Designing a nanobody against an OB-fold protein from Desulfatibacillum

The target is a Desulfatibacillum protein annotated as nucleic acid binding, OB-fold tRNA/helicase-type, and the sequence may be one domain of it. The site lies mainly on strands and loops, mixing exposed hydrophobic side chains with polar and charged ones.

Target sequence: MEPEVWEKGCMESDRIRWCEDGRYVKACGRVIIIHTPPTKSGKRVMFITLEDARGLFDVTVFENVSKRCAKIVLSQTVLVVEGVVNRFGLRGVSILARNIRASRRAND

Starting nanobody (VHH, 113 residues): DVQLQASGGGSVQAGGSLRLSCVASQNIDFDYESGWYRQVPGSQRERVALIFLGIITYAGSVEGRFTISRDNAKNSIYLQMNNLKPEDSAVYYCRAVDEEIYWGQGTQVTVSS

A model of the two together, with the target as the first chain:
Amino acid sequence: MEPEVWEKGCMESDRIRWCEDGRYVKACGRVIIIHTPPTKSGKRVMFITLEDARGLFDVTVFENVSKRCAKIVLSQTVLVVEGVVNRFGLRGVSILARNIRASRRAND
Amino acid sequence: DVQLQASGGGSVQAGGSLRLSCVASQNIDFDYESGWYRQVPGSQRERVALIFLGIITYAGSVEGRFTISRDNAKNSIYLQMNNLKPEDSAVYYCRAVDEEIYWGQGTQVTVSS
Repeated sequence: MEPEVWEKGCMESDRIRWCEDGRYVKACGRVIIIHTPPTKSGKRVMFITLEDARGLFDVTVFENVSKRCAKIVLSQTVLVVEGVVNRFGLRGVSILARNIRASRRAND
Repeated sequence: DVQLQASGGGSVQAGGSLRLSCVASQNIDFDYESGWYRQVPGSQRERVALIFLGIITYAGSVEGRFTISRDNAKNSIYLQMNNLKPEDSAVYYCRAVDEEIYWGQGTQVTVSS
């Protein structure tokens, strides 16, 4: 499934992996895993693994965004994510989500 | 908007110690993701110490010598650097993530033989 079939203007996962920290990106993918681990602070953080034609990419969602998009994330197969690249630790890369919506053109 | 202010750098002899401080202008959850990075001119910034979901990890080159800590009441994180070596010379930056990515300005650490 090509990303442009779902949503135009999305950066592919194999390019996202090499983006500099803080770069704003738009990405589209199929939901594979949603994980909400406990945190010491009690703050809820949602981690989503998405898949596009080039592989997997990860998205981090803080509560202020997840309150707006949790229903979409839990109910839709294909998501469009806009946010900034977060490079953490030695090799970790995630999109820190600013907005998440359903793909209007999900033609899987 | 949040500003991070790093301080505490300076010049020391090998084997010496320094303590870096990073103060946030507002409350930040340093337990989600925060840490210290360093950069030598011409190289990429490298992770030195990380707090991620409350778990602390260090780069292998500094483990046992450096200790990250935080004081949420003072909106601060710290890096205690002991047994410093010339290869630790770099500009040190603090970083935190709380809905946004924040970087502090660098503080220079210079370790002479």

No binding measurements stand behind this account: every structure and outcome is computed. Numbering is sequential along each chain, and residues belong to the nanobody unless marked as the target's. Each mutant is made from the template, the best design so far.

L53 and G54 in CDR2 only graze target F47 and K40, respectively. What's the binding verdict on L53R/G54S?

Result: Indifferent, with no real change predicted, so the template stays. R53 rests against target F47 and E99 gains hydrogen bonds to the target backbone, but these contacts bring no evident benefit.

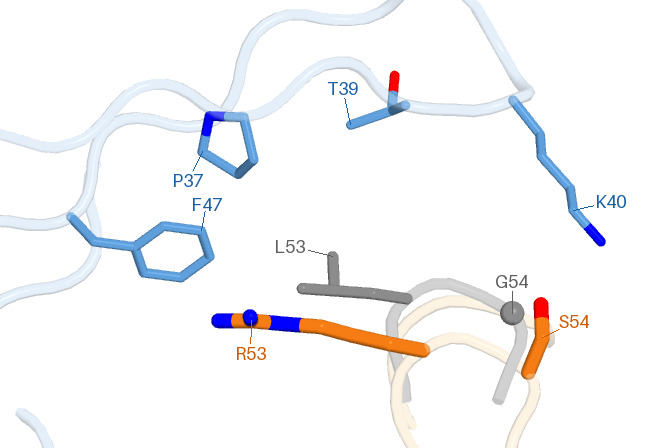
L53R/G54S, with old side chains in gray, new ones in orange, and target T39, K40 and F47 in blue. Each close-up shows one of several predicted models, with close polar atoms joined by dashes; a bond that most other predictions lack is treated as absent in the text.

In CDR3, D98 forms a salt bridge with target K43, and I101 lies against target N86 and L96. Is D98W/I101W at least as good as the template?

Result: No, its predicted binding falls short. W98 finds no steady partner, and W101 shifts to target G22 and V84. The added bulk probably fails to repay the lost contacts.

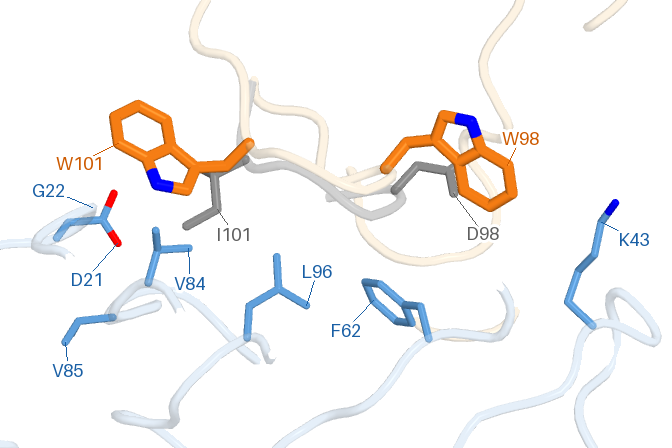
D98W/I101W with target G22, K43, V84 and L96.

E33 in CDR1 hydrogen-bonds to target N86 and touches target F88, while E100 pairs with target R98. What's the verdict on E33R/E100D?

Result: Unfavorable, with much weaker binding predicted. The nanobody cannot be placed reliably, so contacts offer no explanation. Reversing a charge at 33 or shortening the acid at 100 could each be responsible.

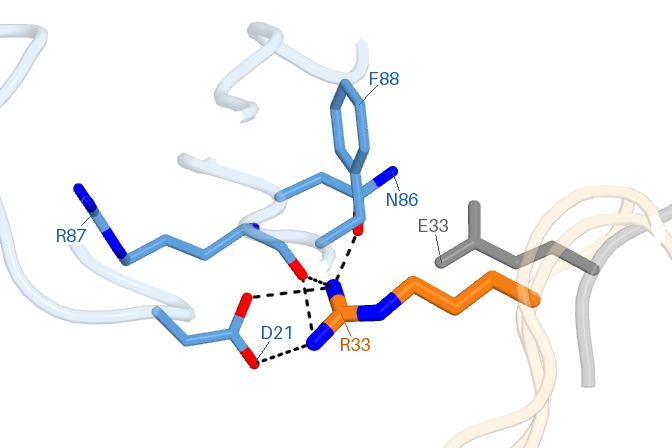
E33R with target D21, N86, R87 and F88.

F52 leans on target F88, and I101 on target N86 and L96. Could you say whether F52Y/I101R is a favorable change?

Result: Yes, predicted binding improves, and this becomes the template. Y52 keeps the aromatic contact. R101 takes over the salt bridge to target D21 from R95, hydrogen-bonds to target N86 and lies along target V84 and L96. A charged tip on a long hydrocarbon stem plausibly suits this mixed surface, though either mutation could supply the gain.

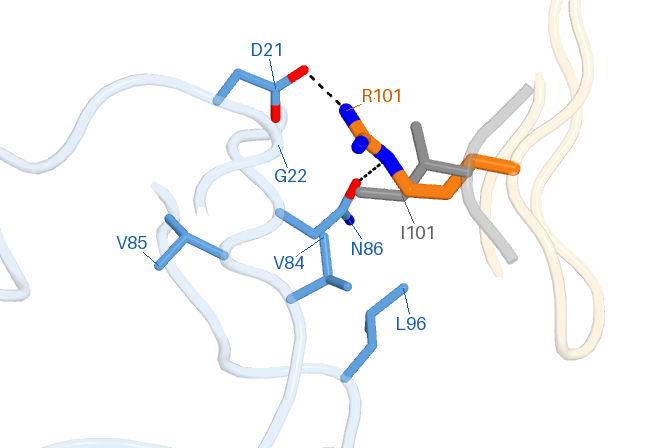
I101R with target D21, V84, N86 and L96.

Y32 now touches target V45 and F62, while E33 still meets target N86 and F88. In which direction does Y32F/E33Q push binding?

Result: Upward in the prediction, and both mutations join the template. F32 nestles among target F47, T60 and F62, a patch that may prefer a ring without a hydroxyl. Q33 hydrogen-bonds to target N86 and the backbone of target R87, perhaps because an amide can donate as well as accept. R95 regains target D21, and E99 pairs with target K43.

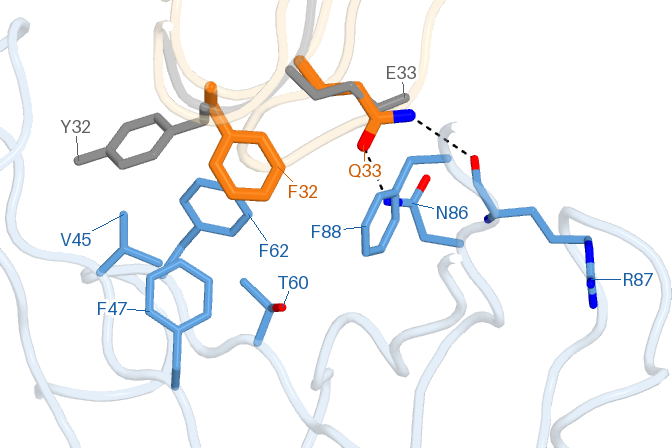
Y32F/E33Q with target F47, T60, F62, N86 and R87.

Y52 sits against target F88, and G54 brushes target K40. What's the binding verdict on Y52S/G54K?

Result: Unfavorable: weaker binding is predicted. S52 hardly reaches target F88, and K54 gains no firm contact. Losing the ring may cost packing, and lysine brings a like charge toward target K40.

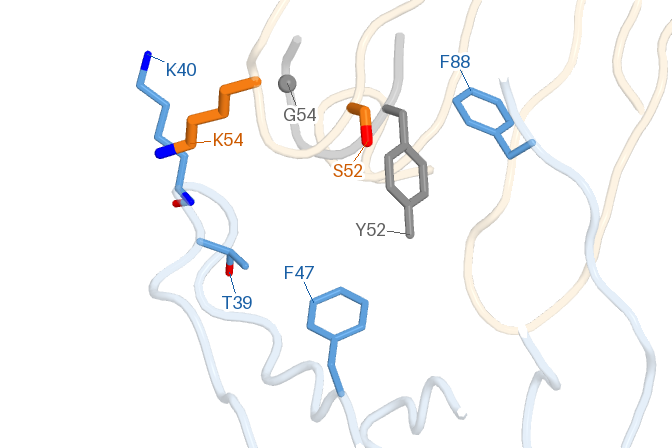
Y52S/G54K with target K40 and F88.

G54 has little contact with the target, whereas E100 forms a salt bridge with target R98. Does G54W/E100L at least match the template?

Result: No, it is expected to bind less well. W54 reaches target T39, but L100 has no lasting partner and D31 leaves target K40. The new packing probably cannot make up for the missing charge pair.

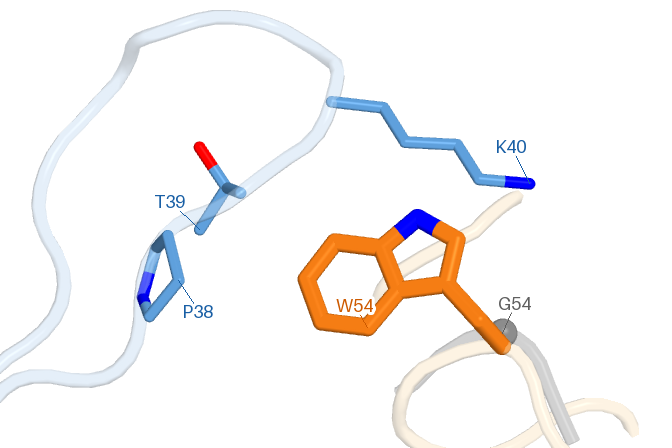
G54W with target P38, T39 and K40.

Y52 contacts target F88. E99 pairs with target K43, rests on target F62 and N64, and makes a backbone hydrogen bond with target R98. What's the verdict on Y52I/E99T?

Result: Strongly unfavorable for predicted binding. I52 still meets target F88, but T99 only skims its neighbors and Q33 loses its bond to the target backbone. Threonine likely lacks the reach and charge that serve glutamate here.

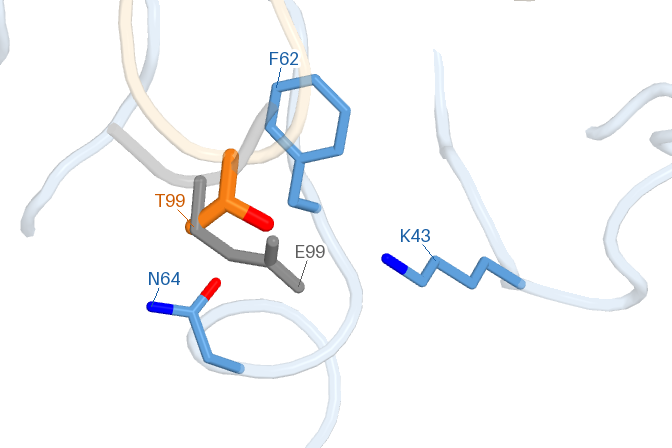
E99T with target K43, F62 and N64.

With Y52 on target F88 and E100 paired with target R98, would Y52F/E100R be a favorable change?

Result: No, modelled binding weakens. F52 preserves the ring contact, while R100 scarcely engages target R98. Replacing an attraction with like charges is the likelier cause, although the lost hydroxyl may also matter.

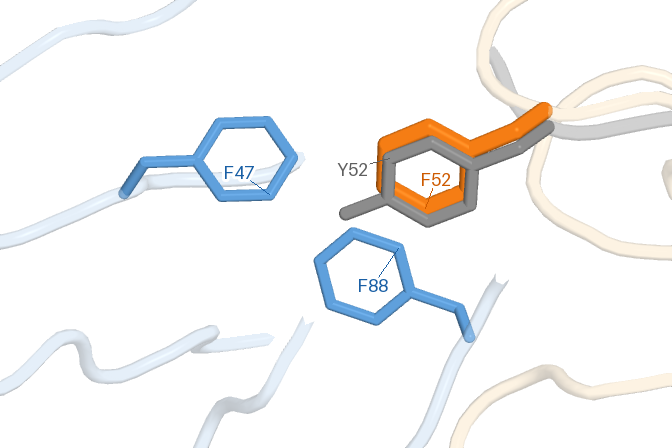
Y52F with target F47 and F88.

Y52 touches target F88, while R101 pairs with target D21 and covers target V84 and L96. Which way does Y52M/R101G move binding?

Result: Sharply downward, as computed. M52 holds on to target F88, but G101 gives up nearly all contact and E99 loses target K43. Glycine probably leaves the surface uncovered and may loosen CDR3.

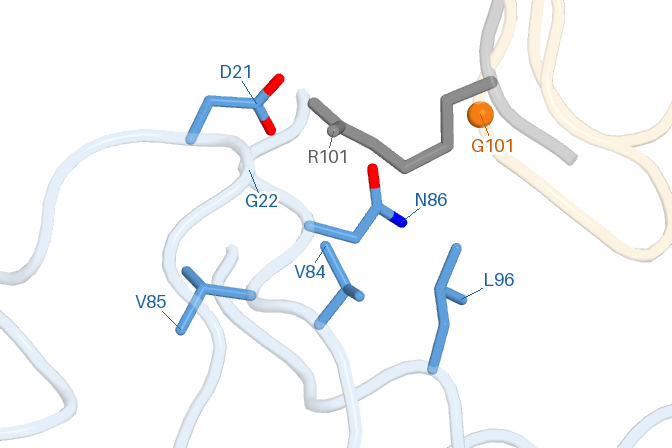
R101G with target D21, V84 and L96.

R95 forms a salt bridge with target D21, and E99 engages target K43, F62, N64 and R98. What's the binding verdict on R95D/E99W?

Result: Unfavorable: predicted binding is far weaker. D95 has no stable contact, and R101 comes off target V84 and L96. W99 lies against target N64, V65 and R98, which apparently cannot offset the lost salt bridges and an acid placed near target D21.

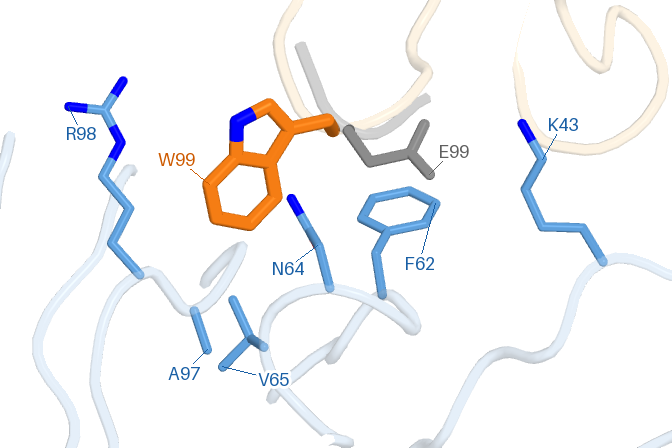
E99W with target K43, N64, V65 and R98.

R95 pairs with target D21, while D98 now only grazes target K43, F62 and L96. Does R95T/D98M clear the bar set by the template?

Result: No, its predicted binding falls far short. T95 loses touch with the target, M98 merely brushes target F62, and D29 lets go of target S41. Loss of the arginine may matter even when its replacement is neutral.

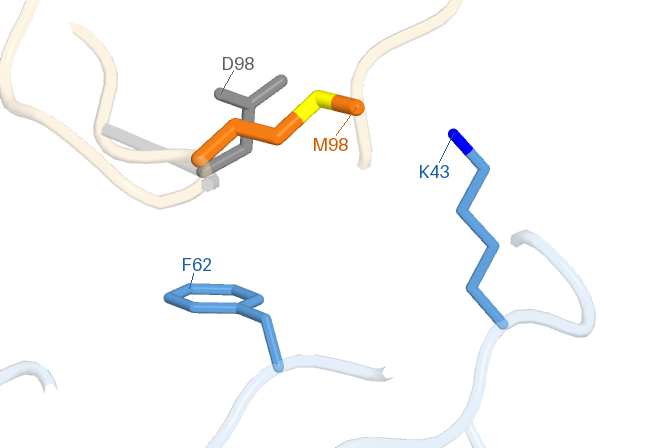
D98M with target K43 and F62.

F32 sits among target F47, T60 and F62, and V97 lightly touches target N86 and L96. What's the verdict on F32Q/V97N?

Result: Unfavorable, with a large predicted loss. The nanobody docks differently, with Q32 against target F62 and N97 just reaching it. Polar amides seem poor substitutes on this hydrophobic patch, though the rearrangement makes blame hard to assign.

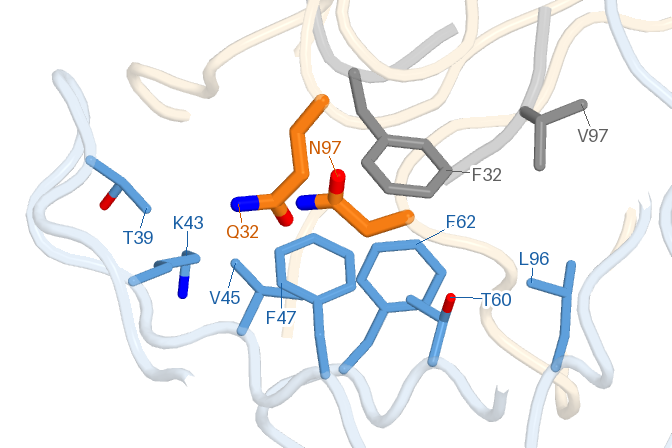
F32Q/V97N with target F47, T60, F62 and L96.

Q33 hydrogen-bonds to target N86 and R87, and R95 pairs with target D21. Could Q33W/R95H count as a favorable change?

Result: No, binding is expected to be much weaker. W33 lies on target N86 and F88 without those hydrogen bonds, and H95 makes no salt bridge. Histidine is probably too short and too weakly charged to replace arginine. A new pairing of D31 with target K40 does not rescue the mutant.

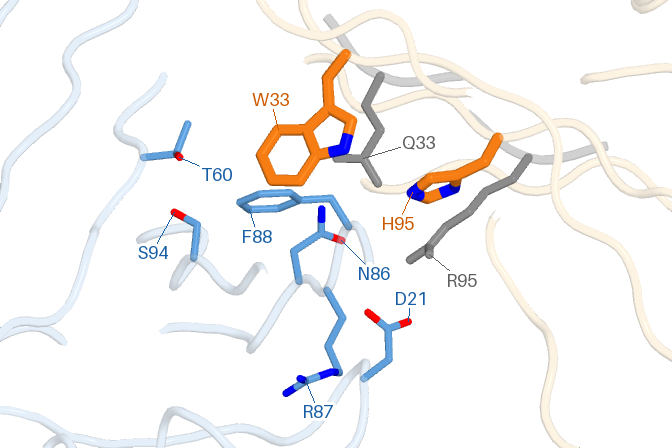
Q33W/R95H with target D21, N86, R87 and F88.

D98 skims target K43, F62 and L96, while R101 engages target D21, V84 and L96. In which direction does D98F/R101I push binding?

Result: Upward, by prediction, and this becomes the template. F98 settles against target F62 and I101 against target N86. R95 adds a hydrogen bond to target N86 and L50 meets target F88, although E99 loses its links to target K43 and R98. Trading an underused acid for a ring plausibly helps, while R95 still serves target D21, but neither mutation is tested alone.

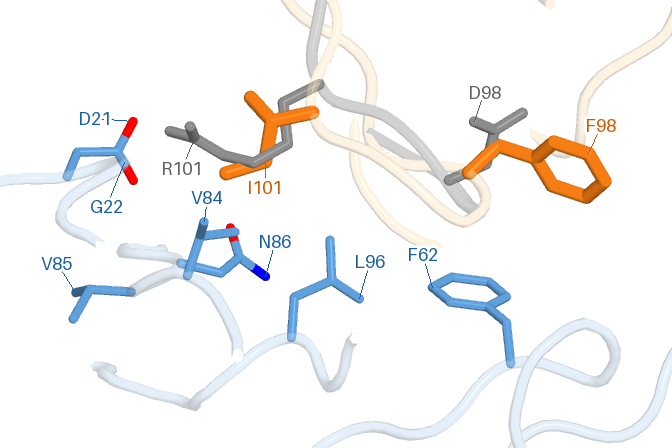
D98F/R101I with target D21, F62, N86 and L96.

Q33 hydrogen-bonds to target N86 and R87, and F98 rests on target F62. What's the binding verdict on Q33P/F98Y?

Result: Unfavorable: computed binding drops. Y98 keeps target F62 and adds target K43, while P33 touches target F88. Proline cannot supply glutamine's hydrogen bonds, which may explain the loss.

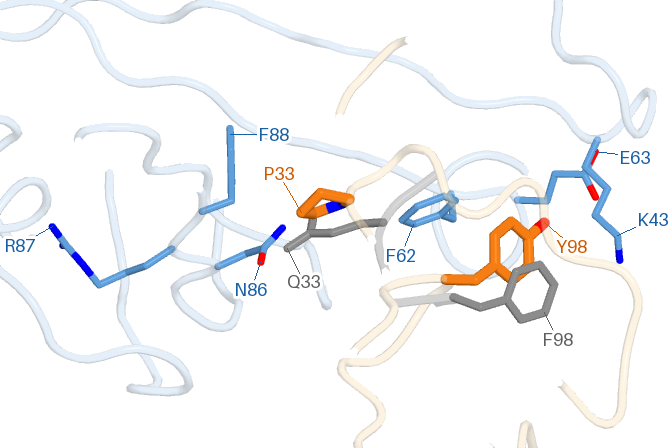
Q33P/F98Y with target K43, F62, N86 and F88.

L53 just reaches target F47, and I101 lies against target N86. Is L53I/I101Y at least the template's equal?

Result: No, it is predicted to bind far more weakly. I53 stays marginal, Y101 moves to target G22 and V84, and Q33 loses its bond to the backbone of target R87. Tryptophan at 101 shifts the same way, suggesting that large rings fit poorly, though the contacts hardly explain so large a drop.

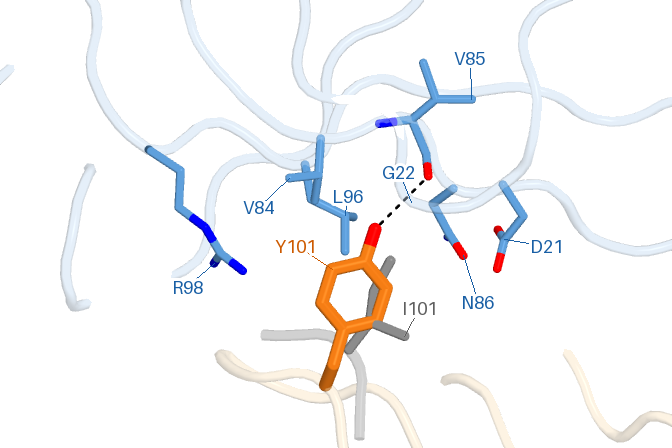
I101Y with target G22, V84, N86 and L96.

The best design carries Y32F/E33Q/F52Y/D98F, with position 101 back at its original isoleucine. It is predicted to bind far better than the start, and its interface is modelled with confidence.

Final sequence: DVQLQASGGGSVQAGGSLRLSCVASQNIDFDFQSGWYRQVPGSQRERVALIYLGIITYAGSVEGRFTISRDNAKNSIYLQMNNLKPEDSAVYYCRAVFEEIYWGQGTQVTVSS

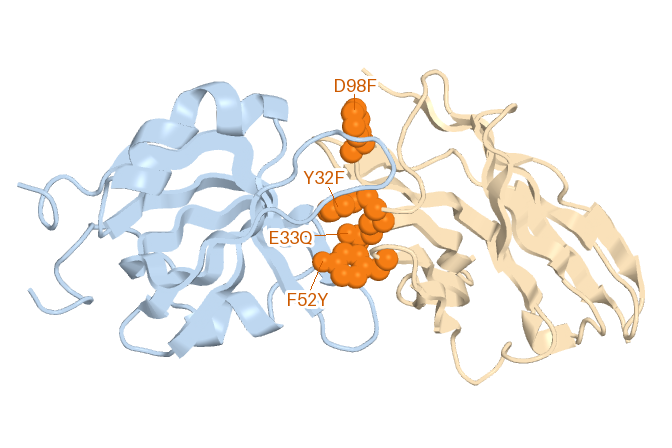
The final complex, with the target pale blue, the nanobody pale orange and the side chains of Y32F/E33Q/F52Y/D98F as orange spheres.

What does this target want from a binder? Because mutations come in pairs, preferences at single positions are inferences. The predictions favor phenylalanine at 32 against target V45, F47, T60 and F62, another at 98 against target F62, and tyrosine at 52 against target F88. Around these rings they favor glutamine at 33 for target N86 and R87, arginine at 95 for target D21, glutamate at 99 along target F62 and N64, and glutamate at 100 for target R98. Position 101 accommodates isoleucine or arginine.

The predictions discourage glycine or large rings at 101, polar replacements at 32 and 97 together, and giving up the hydrogen bonds at 33 or the charges at 95, 99 and 100. Larger side chains at 53 and 54 show no predicted benefit, even when they add contact.